Biochemist: The target is glutaredoxin 3 from Pentapetalae: MAASYARLTAAALVLIALAPTFLQSSVSASSVGKFVDETINSHKIVIFSKTYCPYCKRAKGFFKQLNQVPHVVELDERDDGAKIQDVLINIVGRRTVPQVFVNAQHLGGSDDVAASYESGHLHRLLGIKSEGHDDL

The starting binder is a nanobody: QVQLQESGGGLVQAGGSLRLSCAGSGRIDPDQILAWFRQAPGKEREFVSSITTDDEGTVYRDSVKGRFTIARDNAANAVYLQMNSLKPEDTAVYYCAALREDRDVDYWGQGTQVTVSS

Predicted complex (target, then binder):
Amino acid sequence: MAASYARLTAAALVLIALAPTFLQSSVSASSVGKFVDETINSHKIVIFSKTYCPYCKRAKGFFKQLNQVPHVVELDERDDGAKIQDVLINIVGRRTVPQVFVNAQHLGGSDDVAASYESGHLHRLLGIKSEGHDDL
Amino acid sequence: QVQLQESGGGLVQAGGSLRLSCAGSGRIDPDQILAWFRQAPGKEREFVSSITTDDEGTVYRDSVKGRFTIARDNAANAVYLQMNSLKPEDTAVYYCAALREDRDVDYWGQGTQVTVSS
């Protein structure tokens, strides 16, 4: 009787010990999602990027032409880069880089930035006038 | 399946030059980016340079800008890294890689040793 009860008591203690592990995992996932949300909402221009990606360089180039300095998150230089891409899937439906946000609105990838630049839409989002009122 | 093979490594004095080559065994997917990475002893592998499949875009690590030039030859199914003004800190094993935007490296080469003596 005592031995059987002690074994059941030990099993209950093992279950209690596992609870903190689940709480830690939940906090870690929430922390990445919170980081992404805070980053998007704290900066006028955010680019989720990888250092080796020429399409990311192209996207940055349009902002450079407009004398704008984006806030860049280089995913390949972060341990949580893949988790950030998983969060981006949930927000914008895509894992690719670059992913560009202006005024907390998803502008898109490199081609979307280029199209917005050519149309004058990017200038309006940034509150920048082109030379001459009619250049839009 | 495409296999990547590096060549052109060796021993060179500081200030010297080397040209690395990387040949693919088959046609490289047009959606892939070709890149060079390097790994010094006891350090993590680091990005060096990349080029798009159609050679319209290039990226360089800041420490190699102006010294290294990446180029590709689609007819030869190859990518090159011209390394000029070499420094002892460029000593590493250099790896060729094929990459995609939405994932990590698809294929690594076996690596080629570059040693720059002072």
């Amino acid at each position: 009787m005592a031995a059987s009860y002690a074994r059941l008591t030990a099993a209950a203690l093992v279950l209690i010990a596992l609870a903190p592990t689940f709480l830690q995992s939940s906090v870690s996932a929430s922390s990445v999602g919170k980081f992404v949300d805070e980053t998007i909402n704290s900066h006028k221009i955010v680019i989720f990027s990888k250092t080796y990606c020429p399409y990311c360089k192209r996207a940055k180039g349009f902002f450079k032409q407009l004398n704008q300095v984006p806030h860049v998150v280089e995913l390949d230089e972060r341990d949580d880069g893949a988790k950030i891409q998983d969060v981006l899937i949930n927000i914008v439906g895509r894992r690719t880089v670059p992913q560009v946000f202006v005024n907390a609105q998803h502008l898109g990838g490199s081609d979307d930035v280029a199209a917005s630049y050519e149309s004058g839409h990017l200038h309006r989002l940034l509150g920048i006038k082109s030379e001459g009122h009619d250049d839009l | 399946q495409v296999q990547l093979q590096e060549s052109g490594g060796g021993l060179v004095q500081a200030g010297g030059s080397l040209r690395l080559s990387c040949a693919g065994s088959g046609r490289i997917d047009p959606d892939q980016i070709l890149a060079w990475f390097r790994q010094a002893p006891g350090k993590e592998r680091e990005f060096v340079s990349s080029i798009t499949t159609d050679d319209e875009g290039t990226v360089y690590r800041d420490s190699v800008k102006g010294r290294f030039t990446i180029a590709r030859d689609n007819a030869a199914n190859a990518v090159y890294l011209q390394m000029n003004s070499l420094k002892p800190e460029d000593t590493a094993v250099y790896y060729c890689a094929a990459l995609r935007e939405d994932r990590d490296v698809d294929y690594w080469g076996q690596g080629t040793q570059v040693t720059v003596s002072s």

Where does it sit?

Structural biologist: Numbering each chain sequentially, the site spans target loop residues K50 to C53 and R95 to V97, plus helical P54, Y55, K57, R58 and Q85. All structures and binding effects here are computed, not measured. Each variant is made from, and compared with, the best design so far, called the reference.

Biochemist: What does I33→V/L99→N do in the binder?

Structural biologist: I33 in CDR1 rests against target P54 and Y55, and L99 in CDR3 against target Y52. The pair is expected to hurt. No reliable pose emerges; lost hydrophobic surface at either position could be responsible.

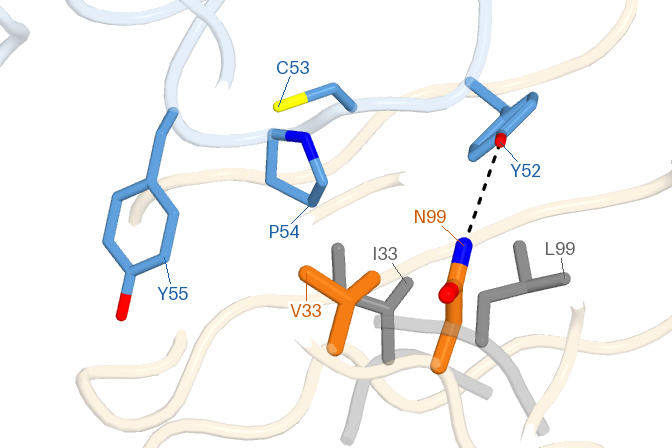
I33→V/L99→N near target Y52, P54 and Y55, with old side chains gray, new ones orange and target residues blue. The close-ups each come from a single predicted structure, whose polar contacts are dashed; only those that persist from model to model count as bonds in the text.

Biochemist: And G57→S?

Structural biologist: G57 in CDR2 only grazes target P54. Computed binding is essentially unchanged. Serine settles against that proline, but binder V59 loses contact with target Y52, perhaps cancelling any benefit.

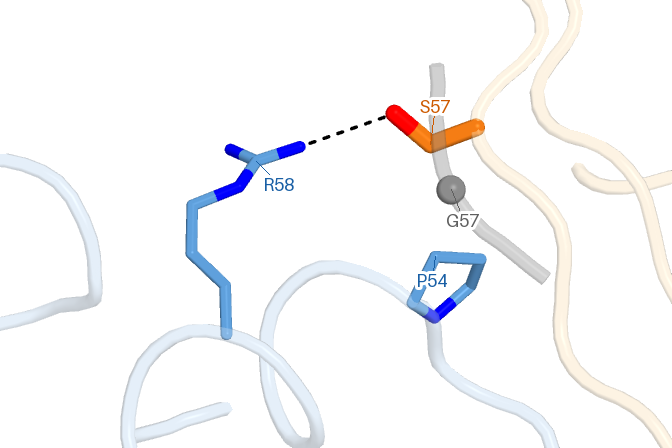
G57→S beside target P54 and R58.

Biochemist: What about R103→K?

Structural biologist: R103 in CDR3 brushes target K50 and Y52. The prediction stays level. Lysine hydrogen-bonds to both through its backbone, while binder V59 again slips off target Y52.

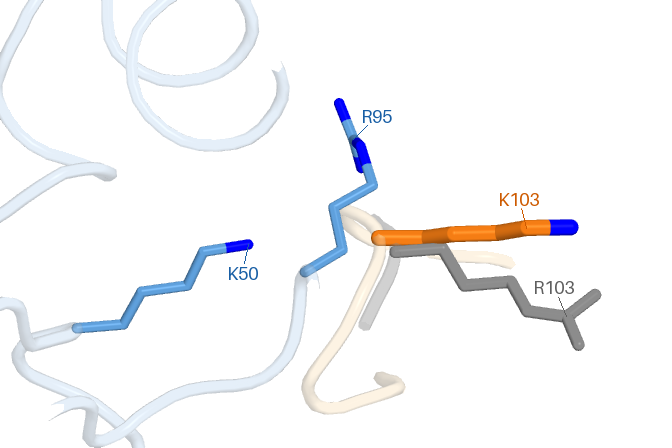
R103→K with target K50 and R95.

Biochemist: And S50→D/R103→N?

Structural biologist: S50 in CDR2 hydrogen-bonds to the backbone of target Y52, and R103 has those light contacts. This is a predicted loss, with no dependable pose. Burying aspartate's charge against the backbone may be costly, though neither mutation is tested alone.

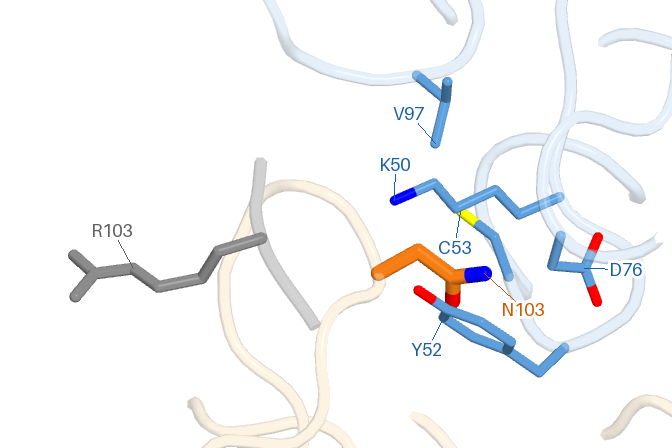
R103→N, overlaid on the reference pose, near target K50, Y52 and V97.

Biochemist: How does V59→K fare?

Structural biologist: V59 in CDR2 nestles among target Y52, P54 and K57. Computed binding goes down. The placement is uncertain, but a long, positive side chain probably suits a snug spot beside target K57 poorly.

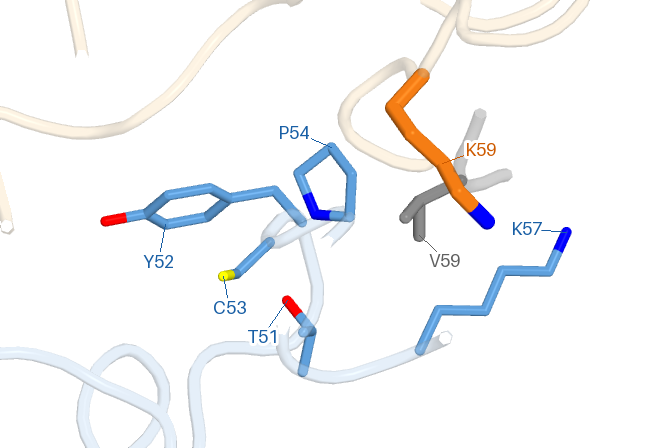
V59→K among target Y52, P54 and K57.

Biochemist: And D102→Y?

Structural biologist: D102 in CDR3 lies against target R95 and T96, its backbone hydrogen-bonding to the arginine. Tyrosine is expected to hurt. Without a trustworthy pose, I can only infer that a small acid suits this positive neighbor better than a bulky ring.

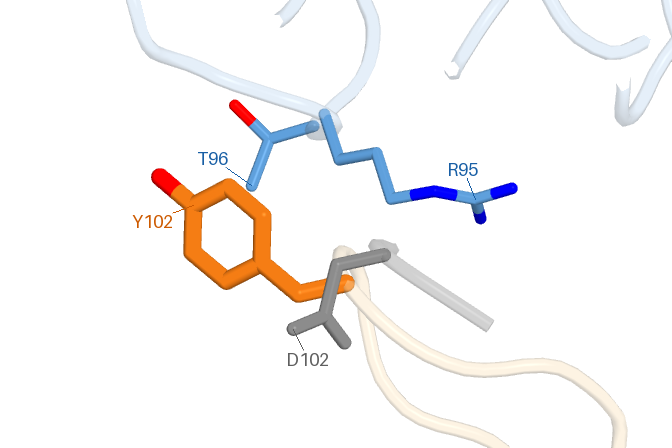
D102→Y, overlaid on the reference pose, beside target R95 and T96.

Biochemist: What happens with T58→P?

Structural biologist: The backbone of T58 in CDR2 hydrogen-bonds to target K57. The result is a predicted loss, with no clear docking. Proline restricts the backbone and lacks an amide hydrogen, so it may distort this stretch.

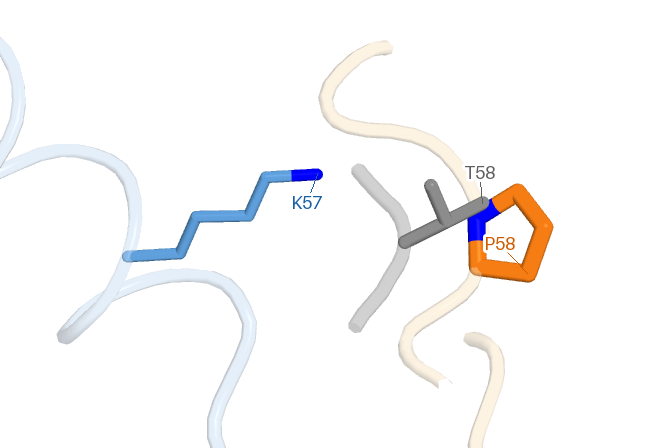
T58→P next to target K57.

Biochemist: And S50→V/V59→F?

Structural biologist: S50 bonds to the backbone of target Y52, while V59 touches target Y52, P54 and K57. Computed binding goes down, leaving the new contacts unresolved. Valine lacks the hydroxyl and phenylalanine may crowd the site; either could matter.

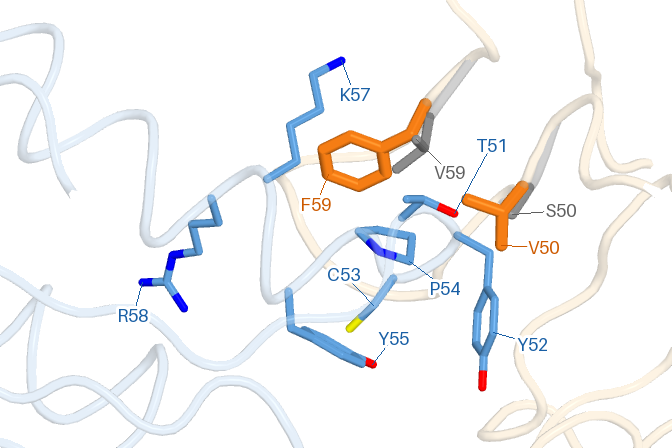
S50→V/V59→F, overlaid on the reference pose, around target Y52, P54 and K57.

Biochemist: What about G57→L?

Structural biologist: Glycine, with no side chain, scarcely reaches target P54. Leucine brings a predicted gain and joins the reference. It contacts target P54, Y55 and R58, probably covering surface that glycine and serine are too small to reach.

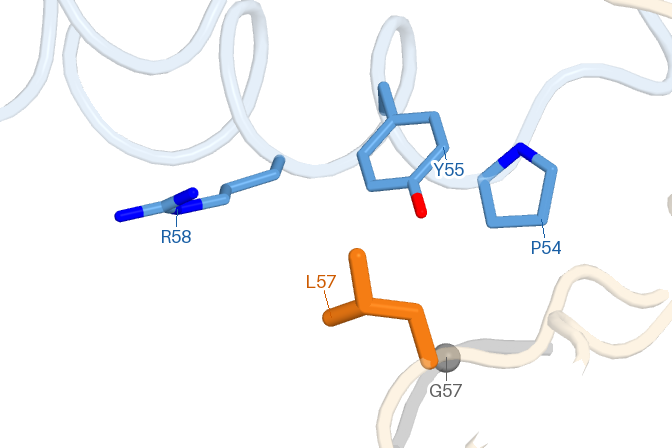
G57→L with target P54, Y55 and R58.

Biochemist: And L99→F/E101→A?

Structural biologist: L99 leans on target Y52, and E101 in CDR3 on target Y55 and T96. Computed binding holds steady, so the reference stands. Phenylalanine keeps the tyrosine contact, while alanine only skims target Y55, T96 and V97. The mutations could both be neutral or offset each other.

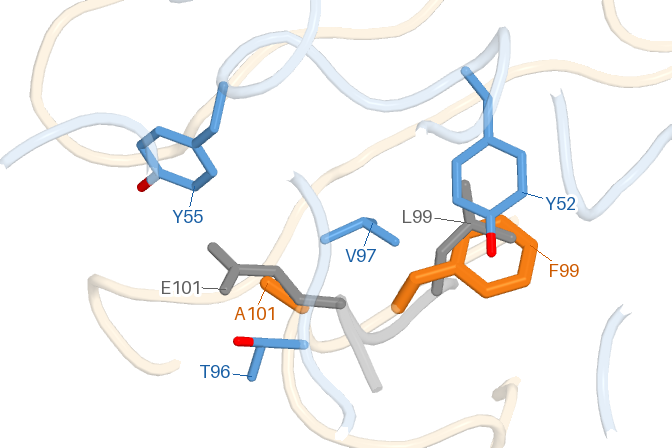
L99→F/E101→A near target Y52, Y55, T96 and V97.

Biochemist: What does L99→I do?

Structural biologist: Leucine's partner is still target Y52. Isoleucine is expected to help and is carried forward. It touches the same tyrosine, so the contacts don't explain the gain; branching nearer the backbone may fit better.

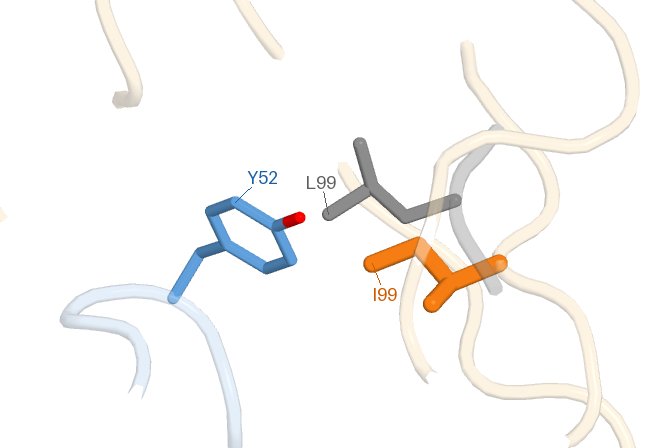
L99→I beside target Y52.

Biochemist: And R103→W?

Structural biologist: In this reference, the backbone of R103 hydrogen-bonds to target Y52. Computed binding goes down sharply. No convincing pose remains, possibly because the rigid indole cannot bend aside as arginine or lysine can.

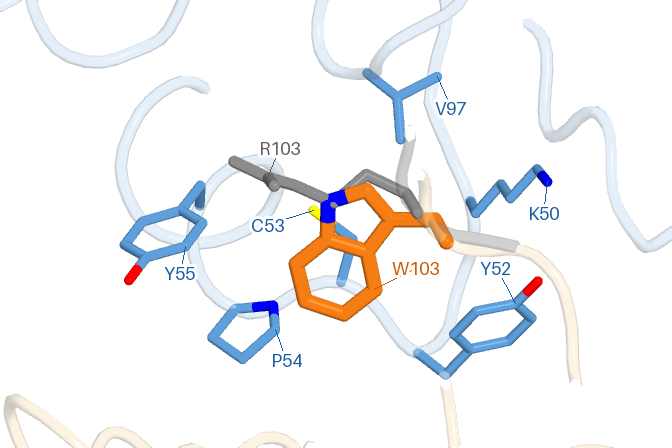
R103→W near target K50, Y52, Y55 and V97.

Biochemist: How about L57→F/I99→W?

Structural biologist: L57 covers target P54, Y55 and R58, and I99 meets target Y52. The predicted loss is large, and the complex is poorly defined. Either ring might overfill its space, but their effects cannot be separated.

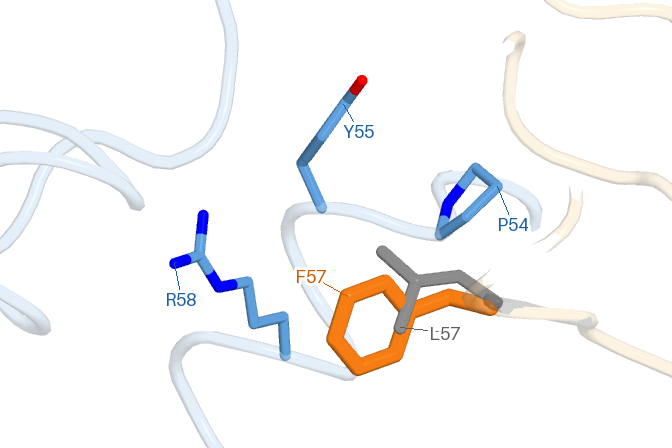
L57→F with target P54, Y55 and R58.

Biochemist: And R103→G?

Structural biologist: R103 offers that backbone bond to target Y52. Computed binding goes up, making this the reference. Glycine keeps the bond, and binder V59 regains target Y52. The backbone of binder E101 now bonds to that of target V97, and the backbone of binder D102 to target K50. Shedding a bulky, positive side chain probably lets CDR3 settle closer.

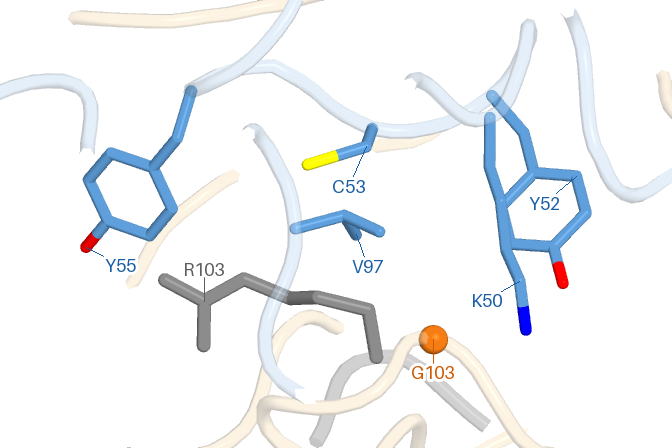
R103→G near target K50, Y52 and V97.

Biochemist: What about D54→K/E101→D?

Structural biologist: Binder D54 in CDR2 has no persistent target contact, while E101 has its backbone bond to target V97. Together they give a predicted gain, and both are kept. K54 also lacks a steady partner; D101 retains the bond and rests against target T96. Binder I33 loses target Y55, and binder L57 loses target P54. The shorter acid may fit better, but neither mutation can take sole credit.

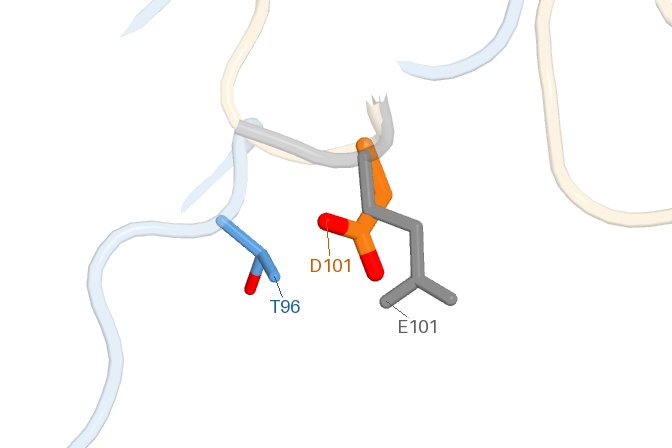
E101→D beside target T96.

Biochemist: And P30→S?

Structural biologist: P30 in CDR1 makes no lasting contact with the target. Predicted binding is about the same, so proline stays. Serine makes none either, which may explain the indifference, although binder I33 picks up target C53.

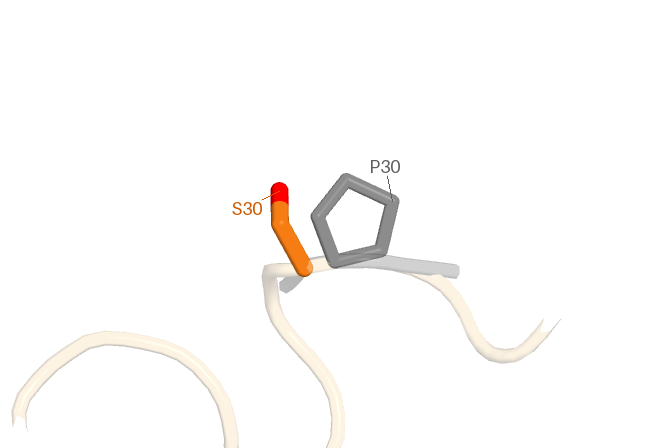
P30→S, with no target residue close enough to draw.

Biochemist: Which design comes out best overall?

Structural biologist: The one carrying D54→K/G57→L/L99→I/E101→D/R103→G, with a confidently modelled interface and a large predicted gain over the start: QVQLQESGGGLVQAGGSLRLSCAGSGRIDPDQILAWFRQAPGKEREFVSSITTKDELTVYRDSVKGRFTIARDNAANAVYLQMNSLKPEDTAVYYCAAIRDDGDVDYWGQGTQVTVSS

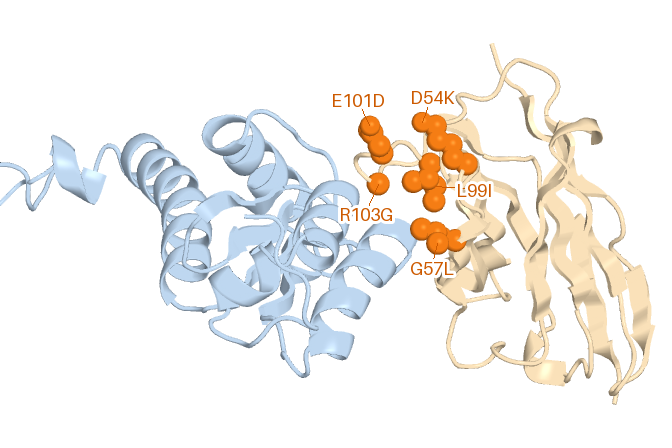
The final complex, target pale blue and binder pale orange, with side chains that differ from the start as orange spheres.

Biochemist: So what does this target want from a binder?

Structural biologist: The predictions favor close, largely hydrophobic packing around target Y52, P54 and Y55. Binder I33, framework F47, T52 and V59 provide it, along with leucine at 57 and isoleucine at 99. The hydroxyl of binder S50 and the backbone of binder T58 add hydrogen bonds.

In CDR3 they favor short acids and glycine. Binder D101 pairs its backbone with target V97. Binder D102 forms a salt bridge with target R95 and backbone bonds to target K50 and Q85, while binder D104 forms salt bridges with target K50 and R95. Position 103 needs only its backbone to engage target Y52.

They argue against proline at binder position 58, lysine at 59, tyrosine at 102 and especially tryptophan at 103. Replacing S50, making 99 polar, or putting large rings at both 57 and 99 also looks unfavorable, though that evidence comes only from paired mutations.